# Fitting a minibinder to a DUF2399 domain-containing protein

The target was a DUF2399 domain-containing protein from Bacillaceae, possibly a single domain of it. Its binding site consisted of a largely hydrophobic helix face, the loops at either end, and neighbouring strands and helices.

Target sequence: MQRITDVYPAIADRVWIVENSGVYSSLLDSVPNAPLICTHGQFKLAALQLMDMLVDSNVTLVYAGDIDPEGVAMADRLLARYPYGAKLWRMDVSSYHQSLSDNHMEAERLAKLLNVTNEALLPVVREMKEEGKAGYQEGLLSLLAEDLHQGLVGK

The starting design was a helical minibinder of 91 residues: NDDDEFEELLDKYLVAILRPLHPKYKAEVKKTGDKKKARRKFVKKAAKAMRTFSKIFEVFSEEGEEGLEDFLDENPEMKKAYEEILKAKKR

In silico complex, binder last:
């Protein structure tokens, strides 16, 4: 039998990051003790300095944003800044499909995907070009909350 | 507008609150040799500071200055945090 308090070294090794304040509030309501921070869309100075300090302290940044051209561009920027200290969270093809709405994107918006370079994002970029639809993090709230719960118990 | 100016103010203050946490983490590691415990303290303090900022900004954005004052009157711990923000601005 594994004791919860005895196996939580992993909690100190990760900080979970979202960009959407509504998602942030919903996740904190569900998992109040999560080491979760919100970047509020664009990376403000406080968030950038904190992320720098966390990575310098060997904390892994675990990032999730909306699965649309703007959200993927922000993820691409984060991965470029922290090539060894950051990883994606629920921004894969399976999560994209679960996050879909009926919101079709215009070609101009889809063209923003041309600037994405990180290989971890290319599968979802390709799928998004084929579907032509934006994915929304709100559709993933229960999965994100479950991931945070599992992260706190060492899974 | 007023939300943007307030958010920028809070961001500047939050930088001042967060910046000392990293040297304290390093000092704790040097003193105790326990990286995991020191990291946990750092992350908890940083996440709490970010949460406080987000809540204060949310209340201001939704209810304005008057709503923020009412909220702070009902939440003494948050009121103390906001007063520290105002004192840090004075520097």
């Amino acid at each position: 039998m594994q004791r919860i308090t005895d196996v939580y070294p992993a909690i100190a090794d990760r900080v979970w990051i979202v960009e959407n304040s509504g998602v942030y509030s919903s996740l904190l309501d569900s998992v109040p003790n999560a080491p979760l921070i919100c970047t509020h869309g664009q990376f403000k100075l406080a968030a950038l300095q904190l992320m720098d300090m966390l990575v310098d302290s060997n904390v892994t940044l675990v990032y999730a944003g909306d699965i649309d051209p703007e959200g993927v561009a922000m993820a691409d920027r984060l991965l470029a800044r922290y090539p060894y200290g950051a990883k994606l969270w629920r921004m894969d093809v399976s999560s994209y499909h679960q996050s879909l709405s009926d919101n079709h994107m215009e070609a101009e918006r889809l063209a923003k995907l041309l600037n994405v370079t990180n290989e971890a994002l290319l599968p979802v970029v390709r799928e998004m070009k084929e579907e032509g639809k934006a994915g929304y993090q709100e559709g993933l709230l229960s999965l994100l909350a479950e991931d945070l719960h599992q992260g706190l118990v060492g899974k | 507008n007023d939300d943007d100016e307030f958010e920028e103010l809070l961001d500047k203050y939050l930088v001042a609150i967060l910046r000392p946490l990293h040297p304290k983490y390093k000092a704790e590691v040097k003193k105790t040799g326990d990286k995991k415990k020191a990291r946990r303290k750092f992350v908890k303090k940083a996440a709490k500071a970010m949460r406080t900022f987000s809540k204060i900004f949310e209340v201001f954005s939704e209810e304005g200055e008057e709503g923020l004052e009412d909220f702070l009157d009902e939440n003494p711990e948050m009121k103390k945090a906001y007063e520290e923000i105002l004192k840090a601005k004075k520097r």

All structures and binding outcomes described here were computed, and none was measured. Each step applied a few replacements to the baseline, meaning the best design up to that point.

## The central target helix and its flanks

Step 1 combined V15D, L18F and F42Y. Binder Val15 had touched target Leu45 and Ala46, binder Leu18 target Ala46 and Leu50, and binder Phe42 target Leu50, Met53, Leu54 and Ser57. The variant ranked worse and was dropped. In a shifted pose, Phe18 kept the old partners, Asp15 kept only target Leu45, and Tyr42 had no stable contact. A charge and a hydroxyl were probably costly to bury against this nonpolar face.

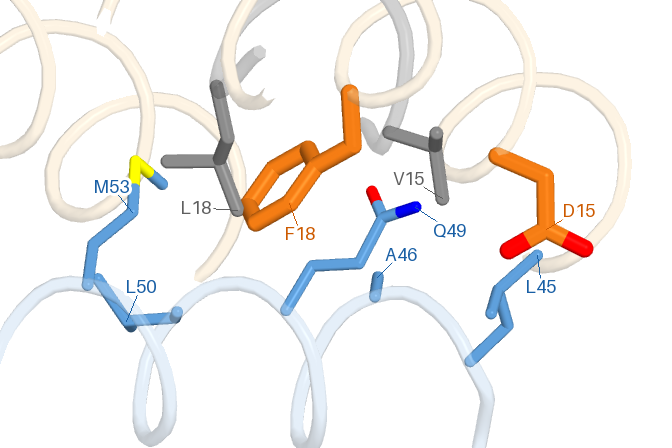
L18F and V15D near target Leu45, Ala46 and Leu50, with old side chains gray, new ones orange and target residues blue. Only one of the repeated predictions is pictured each time, with dashes for its possible hydrogen bonds; only those that persist from model to model count as bonds in the text.

Step 2 made R40A and S54E. Binder Arg40 had grazed target Tyr8 and Ala12, while binder Ser54 lay against target Tyr24 and hydrogen-bonded to His40. Predicted affinity held about level, so the baseline stayed. Ala40 remained marginal, and Glu54 kept the serine's contacts while adding packing against target Cys38 and His40. Nearby, binder Arg39 traded its salt bridge to target Asp13 for backbone hydrogen bonds. Gains and losses may have cancelled.

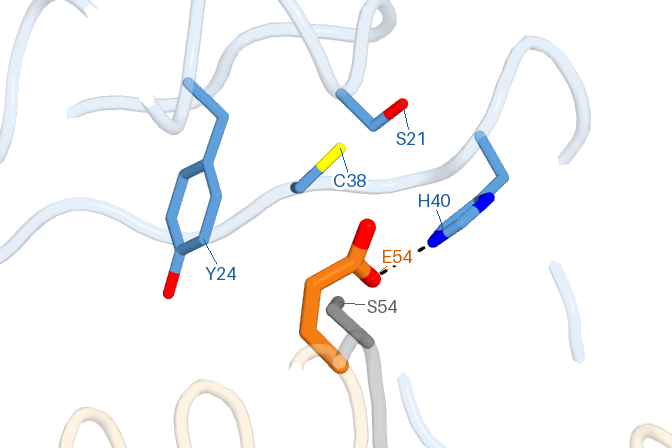
S54E beside target Tyr24, Cys38 and His40.

Step 3 paired E7Q with D11Y. Binder Glu7 had only brushed target His40 and Lys44, whereas binder Asp11 rested on target Leu45 and hydrogen-bonded to the backbone of target Ala46. The pair came out far behind in the prediction and was discarded. No reliable pose emerged, so new contacts could not be read. A carboxylate can accept hydrogen bonds from the exposed amides at the start of a helix, a role that tyrosine probably could not fill.

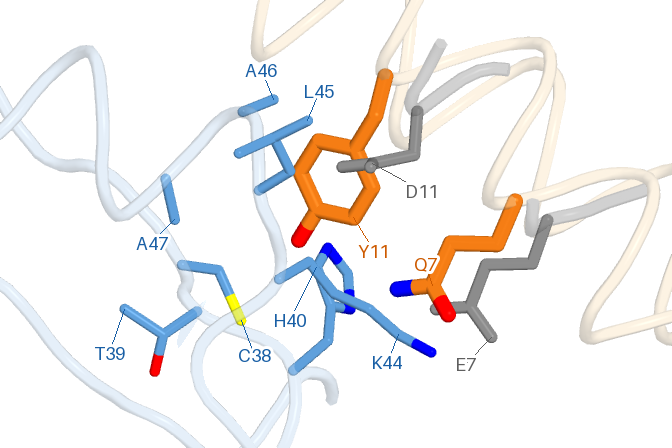
D11Y and E7Q laid onto the earlier design's pose, near target His40, Lys44, Leu45 and Ala46.

Step 4 introduced K36E and A47D. Binder Lys36 had lightly touched target Ala12, and binder Ala47 had just reached target Leu36 and Ile37. Predicted affinity fell, and neither replacement was kept. Glu36 stayed peripheral, Asp47 skimmed target Ala34, Pro35 and Leu36, and binder Met50 lost target Ile37. A charge beside that hydrophobic strand seemed the likelier problem.

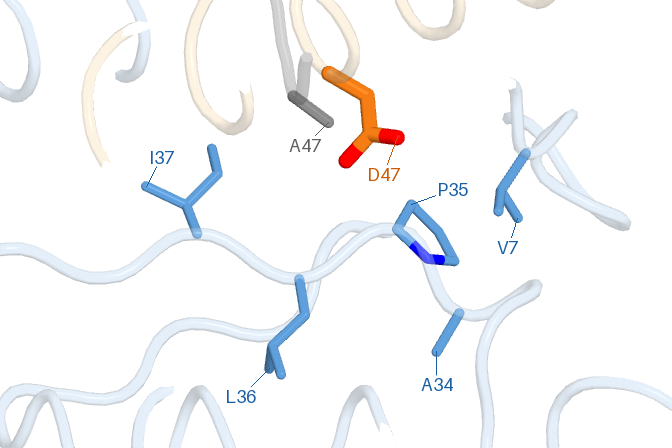
A47D near target Ala34, Pro35, Leu36 and Ile37.

In step 5, D11F replaced the aspartate bonded to the target Ala46 backbone, and H22M replaced a histidine that lay against target Met53 and Asp56 and hydrogen-bonded to Asp56 and Ser57. The result was far inferior by the score and was set aside. The binder shifted, with Phe11 against target Ala46 and Ala47 and Met22 against Met53 alone. Losing hydrogen bonds at both ends of the target helix plausibly loosened the pose.

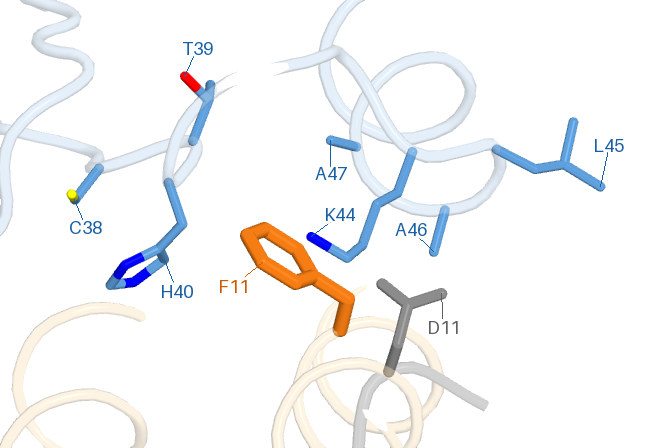
D11F near target Leu45, Ala46 and Ala47.

Step 6 brought together E7Q, D11E and V15I. These altered the binder's peripheral Glu7, along with Asp11 and Val15, which both contacted target Leu45 and Ala46. Predicted affinity rose, and all three replacements entered the baseline. Glu11 hydrogen-bonded to the backbone of target Lys44, Leu45 and Ala46 and lay against Phe43 and Leu45. Gln7 bonded to the target Gln42 backbone, and Ile15 added target Gln49. Glutamate's extra reach probably let it cap the helix more fully, although no variant isolated that effect.

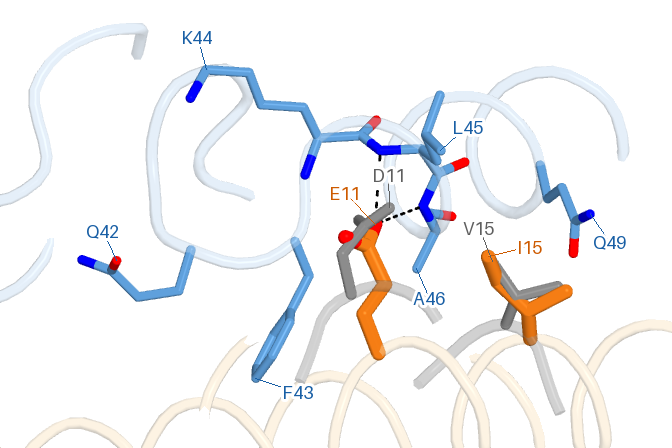
D11E and V15I with target Phe43, Lys44, Leu45, Ala46 and Gln49.

Step 7 tested I15M and L21F. Binder Ile15 had covered target Leu45, Ala46 and Gln49, and binder Leu21 had met target Met53. The variant ranked far worse and was dropped. Met15 lost target Leu45, Phe21 found no lasting partner, and binder Gln7 and Glu11 lost their bonds to target Gln42 and Lys44. Both new residues were hydrophobic, which suggested a problem of shape.

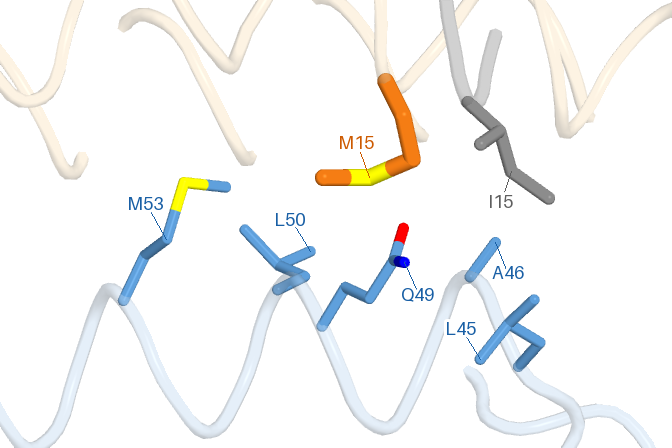
I15M near target Leu45, Ala46 and Gln49.

## The loops and edges of the site

Step 8 combined Q7G, K44G and F57Y. Binder Gln7 and Phe57 had both contacted target Gln42, and binder Lys44 had leaned on target Asp6 and Pro9. The ranking barely moved, and the baseline stood. The glycines made only glancing contacts, but Tyr57 hydrogen-bonded to target Gln42 and also reached Phe43. Either the lost contacts mattered little or the tyrosine offset them.

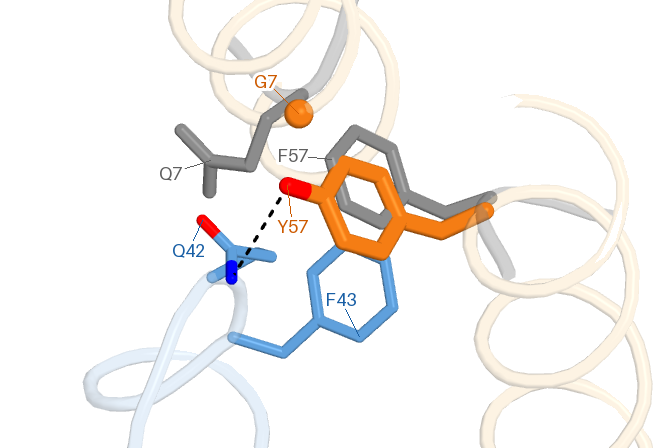
F57Y and Q7G beside target Gln42 and Phe43.

Step 9 made L21V, R40F and S54V. In the baseline, binder Leu21 touched target Met53, binder Arg40 touched target Ala10, and binder Ser54 grazed target Tyr24 and Phe43. Predicted affinity fell steeply, and the set was rejected. Phe40 settled against target Tyr8 and Ala12, and Val54 against Tyr24 and Phe43, but Val21 made no stable contact and binder Met50 lost target Leu50. As in step 7, removing Leu21 accompanied a large drop, hinting that it mattered.

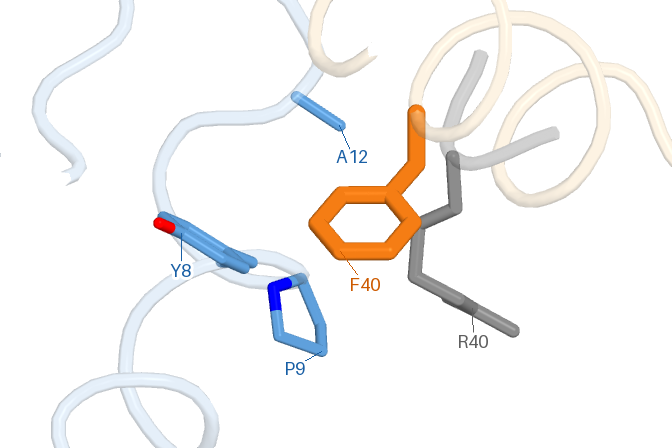
R40F near target Tyr8, Pro9 and Ala12, with the old binder laid onto the new pose.

Step 10 paired I15T, at the binder position covering target Leu45, Ala46 and Gln49, with T52I, at one with no regular target partner. The design was about equal by the score and was not adopted. Thr15 kept only target Leu45, and Ile52 stayed out of contact. New contacts elsewhere, including binder Leu18 on target Gln49, may have compensated. The Gln7 and Glu11 bonds lost in step 7 vanished here too, so their loss alone was unlikely to explain that earlier drop.

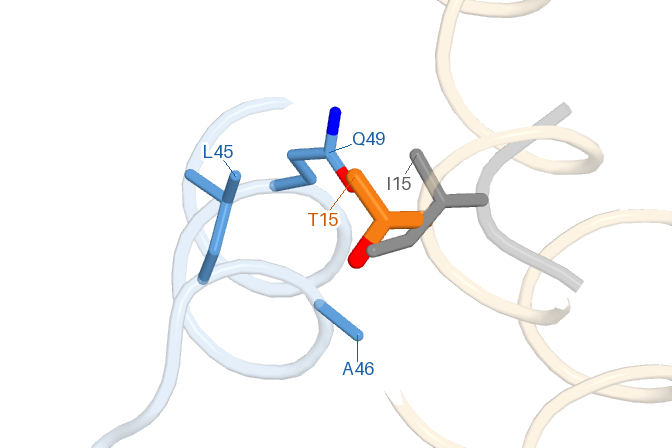
I15T beside target Leu45, Ala46 and Gln49.

## Around the target strand

Step 11 introduced Y25S and R51E. Binder Tyr25 had rested on target Asp56 and Ser57. Binder Arg51 had lain against target Tyr8 and Leu28, hydrogen-bonding to Tyr8 and the backbone of Ala34 and Leu36. This variant came out far behind in the prediction and was discarded. The pose moved, Ser25 lost hold of the target, and Glu51 touched only target Tyr24. Glutamate cannot donate hydrogen bonds to backbone carbonyls as arginine does, a likely cause, though losing the tyrosine may also have counted.

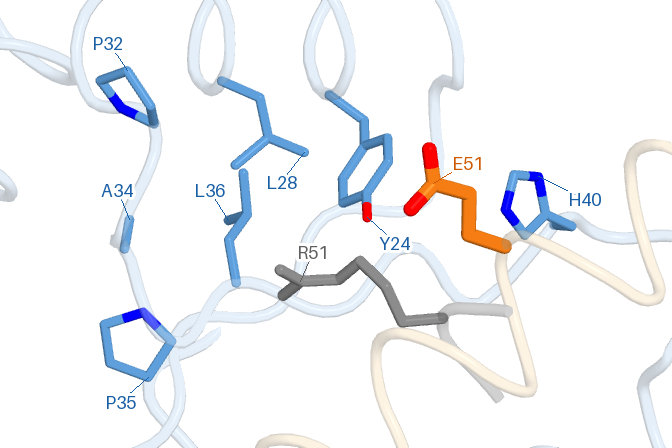
R51E among target Tyr24, Leu28, Ala34 and Leu36.

Step 12 tried Q7M, L14F and A47L. Binder Gln7 had bonded to the target Gln42 backbone, binder Leu14 had touched target Phe43 and Ala46, and binder Ala47 had met target Tyr8. The combination ranked worse and was not kept. Met7 lay against target Gln42 and Phe43 without the bond, Phe14 kept only target Ala46, and Leu47 reached target Val7 and Pro35. The ring or the branched leucine may have fitted awkwardly, but their effects could not be separated.

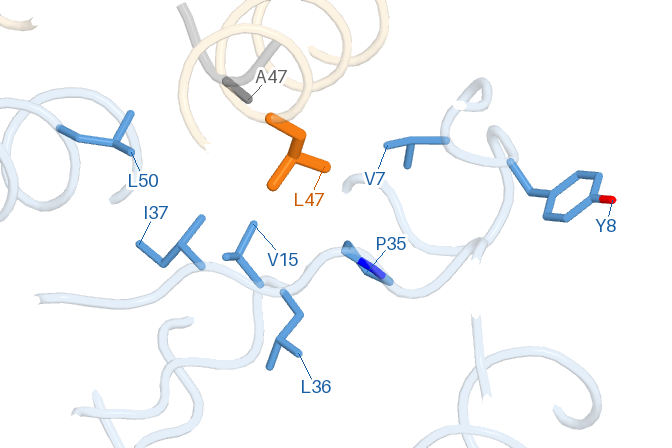
A47L near target Val7, Tyr8, Pro35 and Ile37.

Step 13 combined A47M and S54E, where binder Ala47 had touched target Tyr8 and binder Ser54 had skimmed target Tyr24 and Phe43. The pair was superior by the score and joined the baseline. Met47 reached target Pro35 and Ile37, while Glu54 lay against target Tyr24 and Phe43 and hydrogen-bonded to the tyrosine. Flexible, nonpolar methionine plausibly suited the strand better than aspartate or leucine had. S54E had brought no net gain in step 2, but its companion and baseline differed there, so Met47 could not take sole credit.

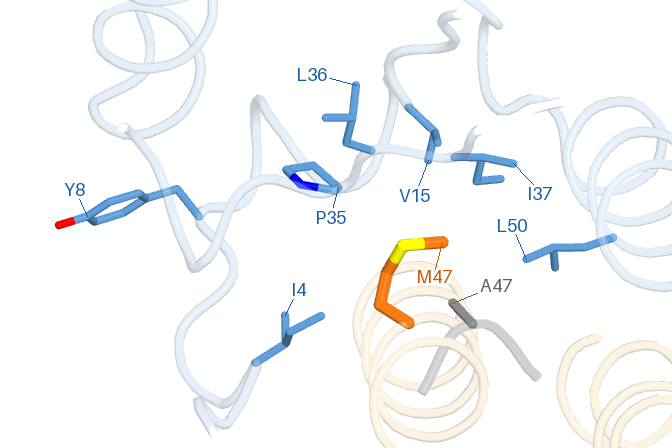
A47M near target Tyr8, Pro35 and Ile37.

## The target surface around Met53 and Ser57

Step 14 made H22F and K35E. Binder His22 had touched target Met53 and Asp56 and hydrogen-bonded to Ser57, while binder Lys35 had no consistent partner. Predicted affinity was essentially unchanged, and the baseline stayed. Phe22 covered the same target residues without the bond, and Glu35 hydrogen-bonded to target Asn58. Ring packing apparently could stand in for the histidine's polar contact.

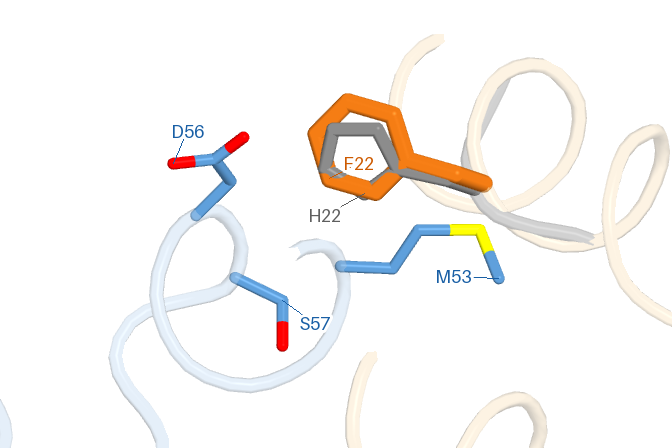
H22F beside target Met53, Asp56 and Ser57.

Step 15 combined R39Y, V43E and F57M. Binder Arg39 had lain across target Ala12 and Val59 and bonded to the Ser57 backbone. Binder Val43 had sat loosely near target Ala12, Val15, Leu54 and Val59, and binder Phe57 had touched target Gln42. The variant ranked far worse and was dropped. In an altered pose, Tyr39 met target Ile11, Leu54 and Ser57 without a hydrogen bond, Glu43 grazed target Ile11, and Met57 disengaged. Removing the arginine's bond and putting a charge in nonpolar surroundings were both plausible causes.

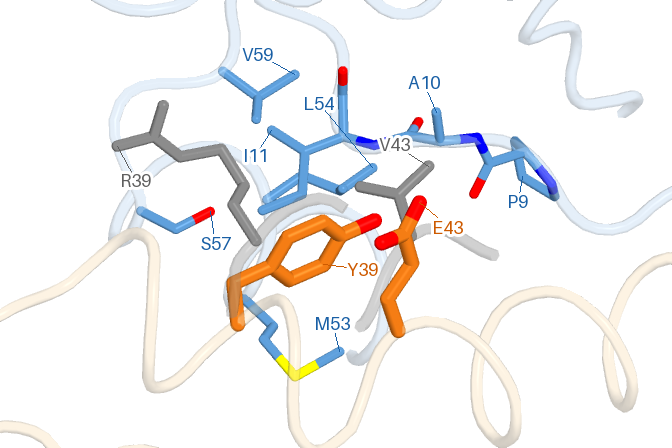
R39Y and V43E near target Ile11, Leu54, Ser57 and Val59.

Step 16 tested L10A, H22F and E77K. Binder Leu10 had touched target Phe43, binder His22 had its contacts with target Met53, Asp56 and Ser57, and binder Glu77 lay off the interface. The prediction came out about even, leaving the baseline in place. Ala10 still reached target Phe43, Phe22 packed as in step 14, and Lys77 made no stable contact. Binder Phe57 also reached target Phe43, perhaps making up for the smaller alanine.

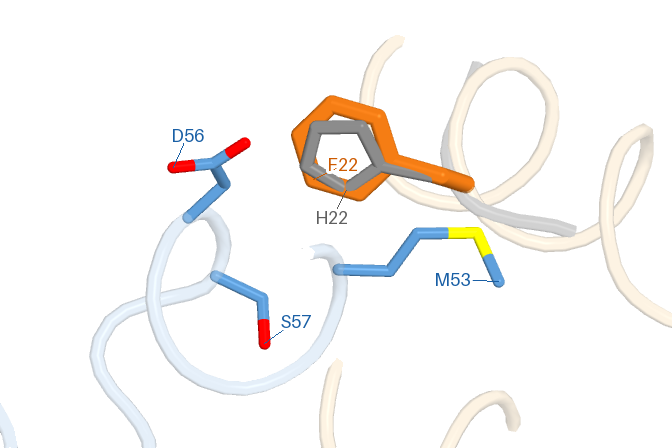
H22F with target Met53, Asp56 and Ser57.

Step 17 paired H22F, at the same histidine beside target Met53, Asp56 and Ser57, with L86K, at a binder leucine outside the interface. It ranked about the same and was not adopted. Phe22 again covered those target residues, and Lys86 found no partner. Similar results with different companions suggested that either ring served at position 22.

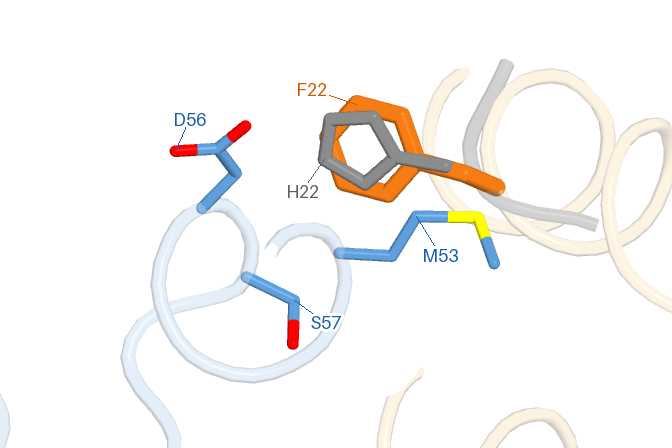
H22F next to target Met53, Asp56 and Ser57.

## The whole interface

The best design overall came from step 13, carried E7Q, D11E, V15I, A47M and S54E, and ranked better than the start, with a confidently predicted interface.

Its sequence was: NDDDEFQELLEKYLIAILRPLHPKYKAEVKKTGDKKKARRKFVKKAMKAMRTFEKIFEVFSEEGEEGLEDFLDENPEMKKAYEEILKAKKR

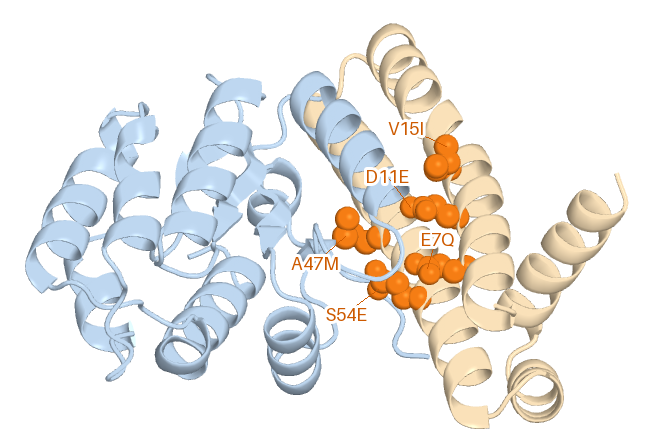
The final complex, with the target pale blue, the binder pale orange and side chains that differ from the start as orange spheres.

On the binder's first helix, the predictions favored a carboxylate at position 11, glutamate in the best design, to meet the backbone of target Lys44 to Ala46. Binder Leu14 and Ile15 supplied aliphatic packing beside it, and position 22 accepted histidine or phenylalanine. Smaller residues were tolerated at binder positions 7 and 10, as was threonine at 15.

On the second helix, the favored designs kept binder Phe42 and Met50 against the hydrophobic target helix, with Arg39 and Arg51 bonding to target backbone on either side. They paired a flexible nonpolar Met47, facing target Pro35 and Ile37, with Glu54, facing target Tyr24.

The predictions disfavored designs with aromatic residues at binder position 11, acidic residues at 15, 43, 47 or 51, or replacements of Leu21, Arg39 or Phe42. Each of these came with other replacements, so the individual warnings remained inferences.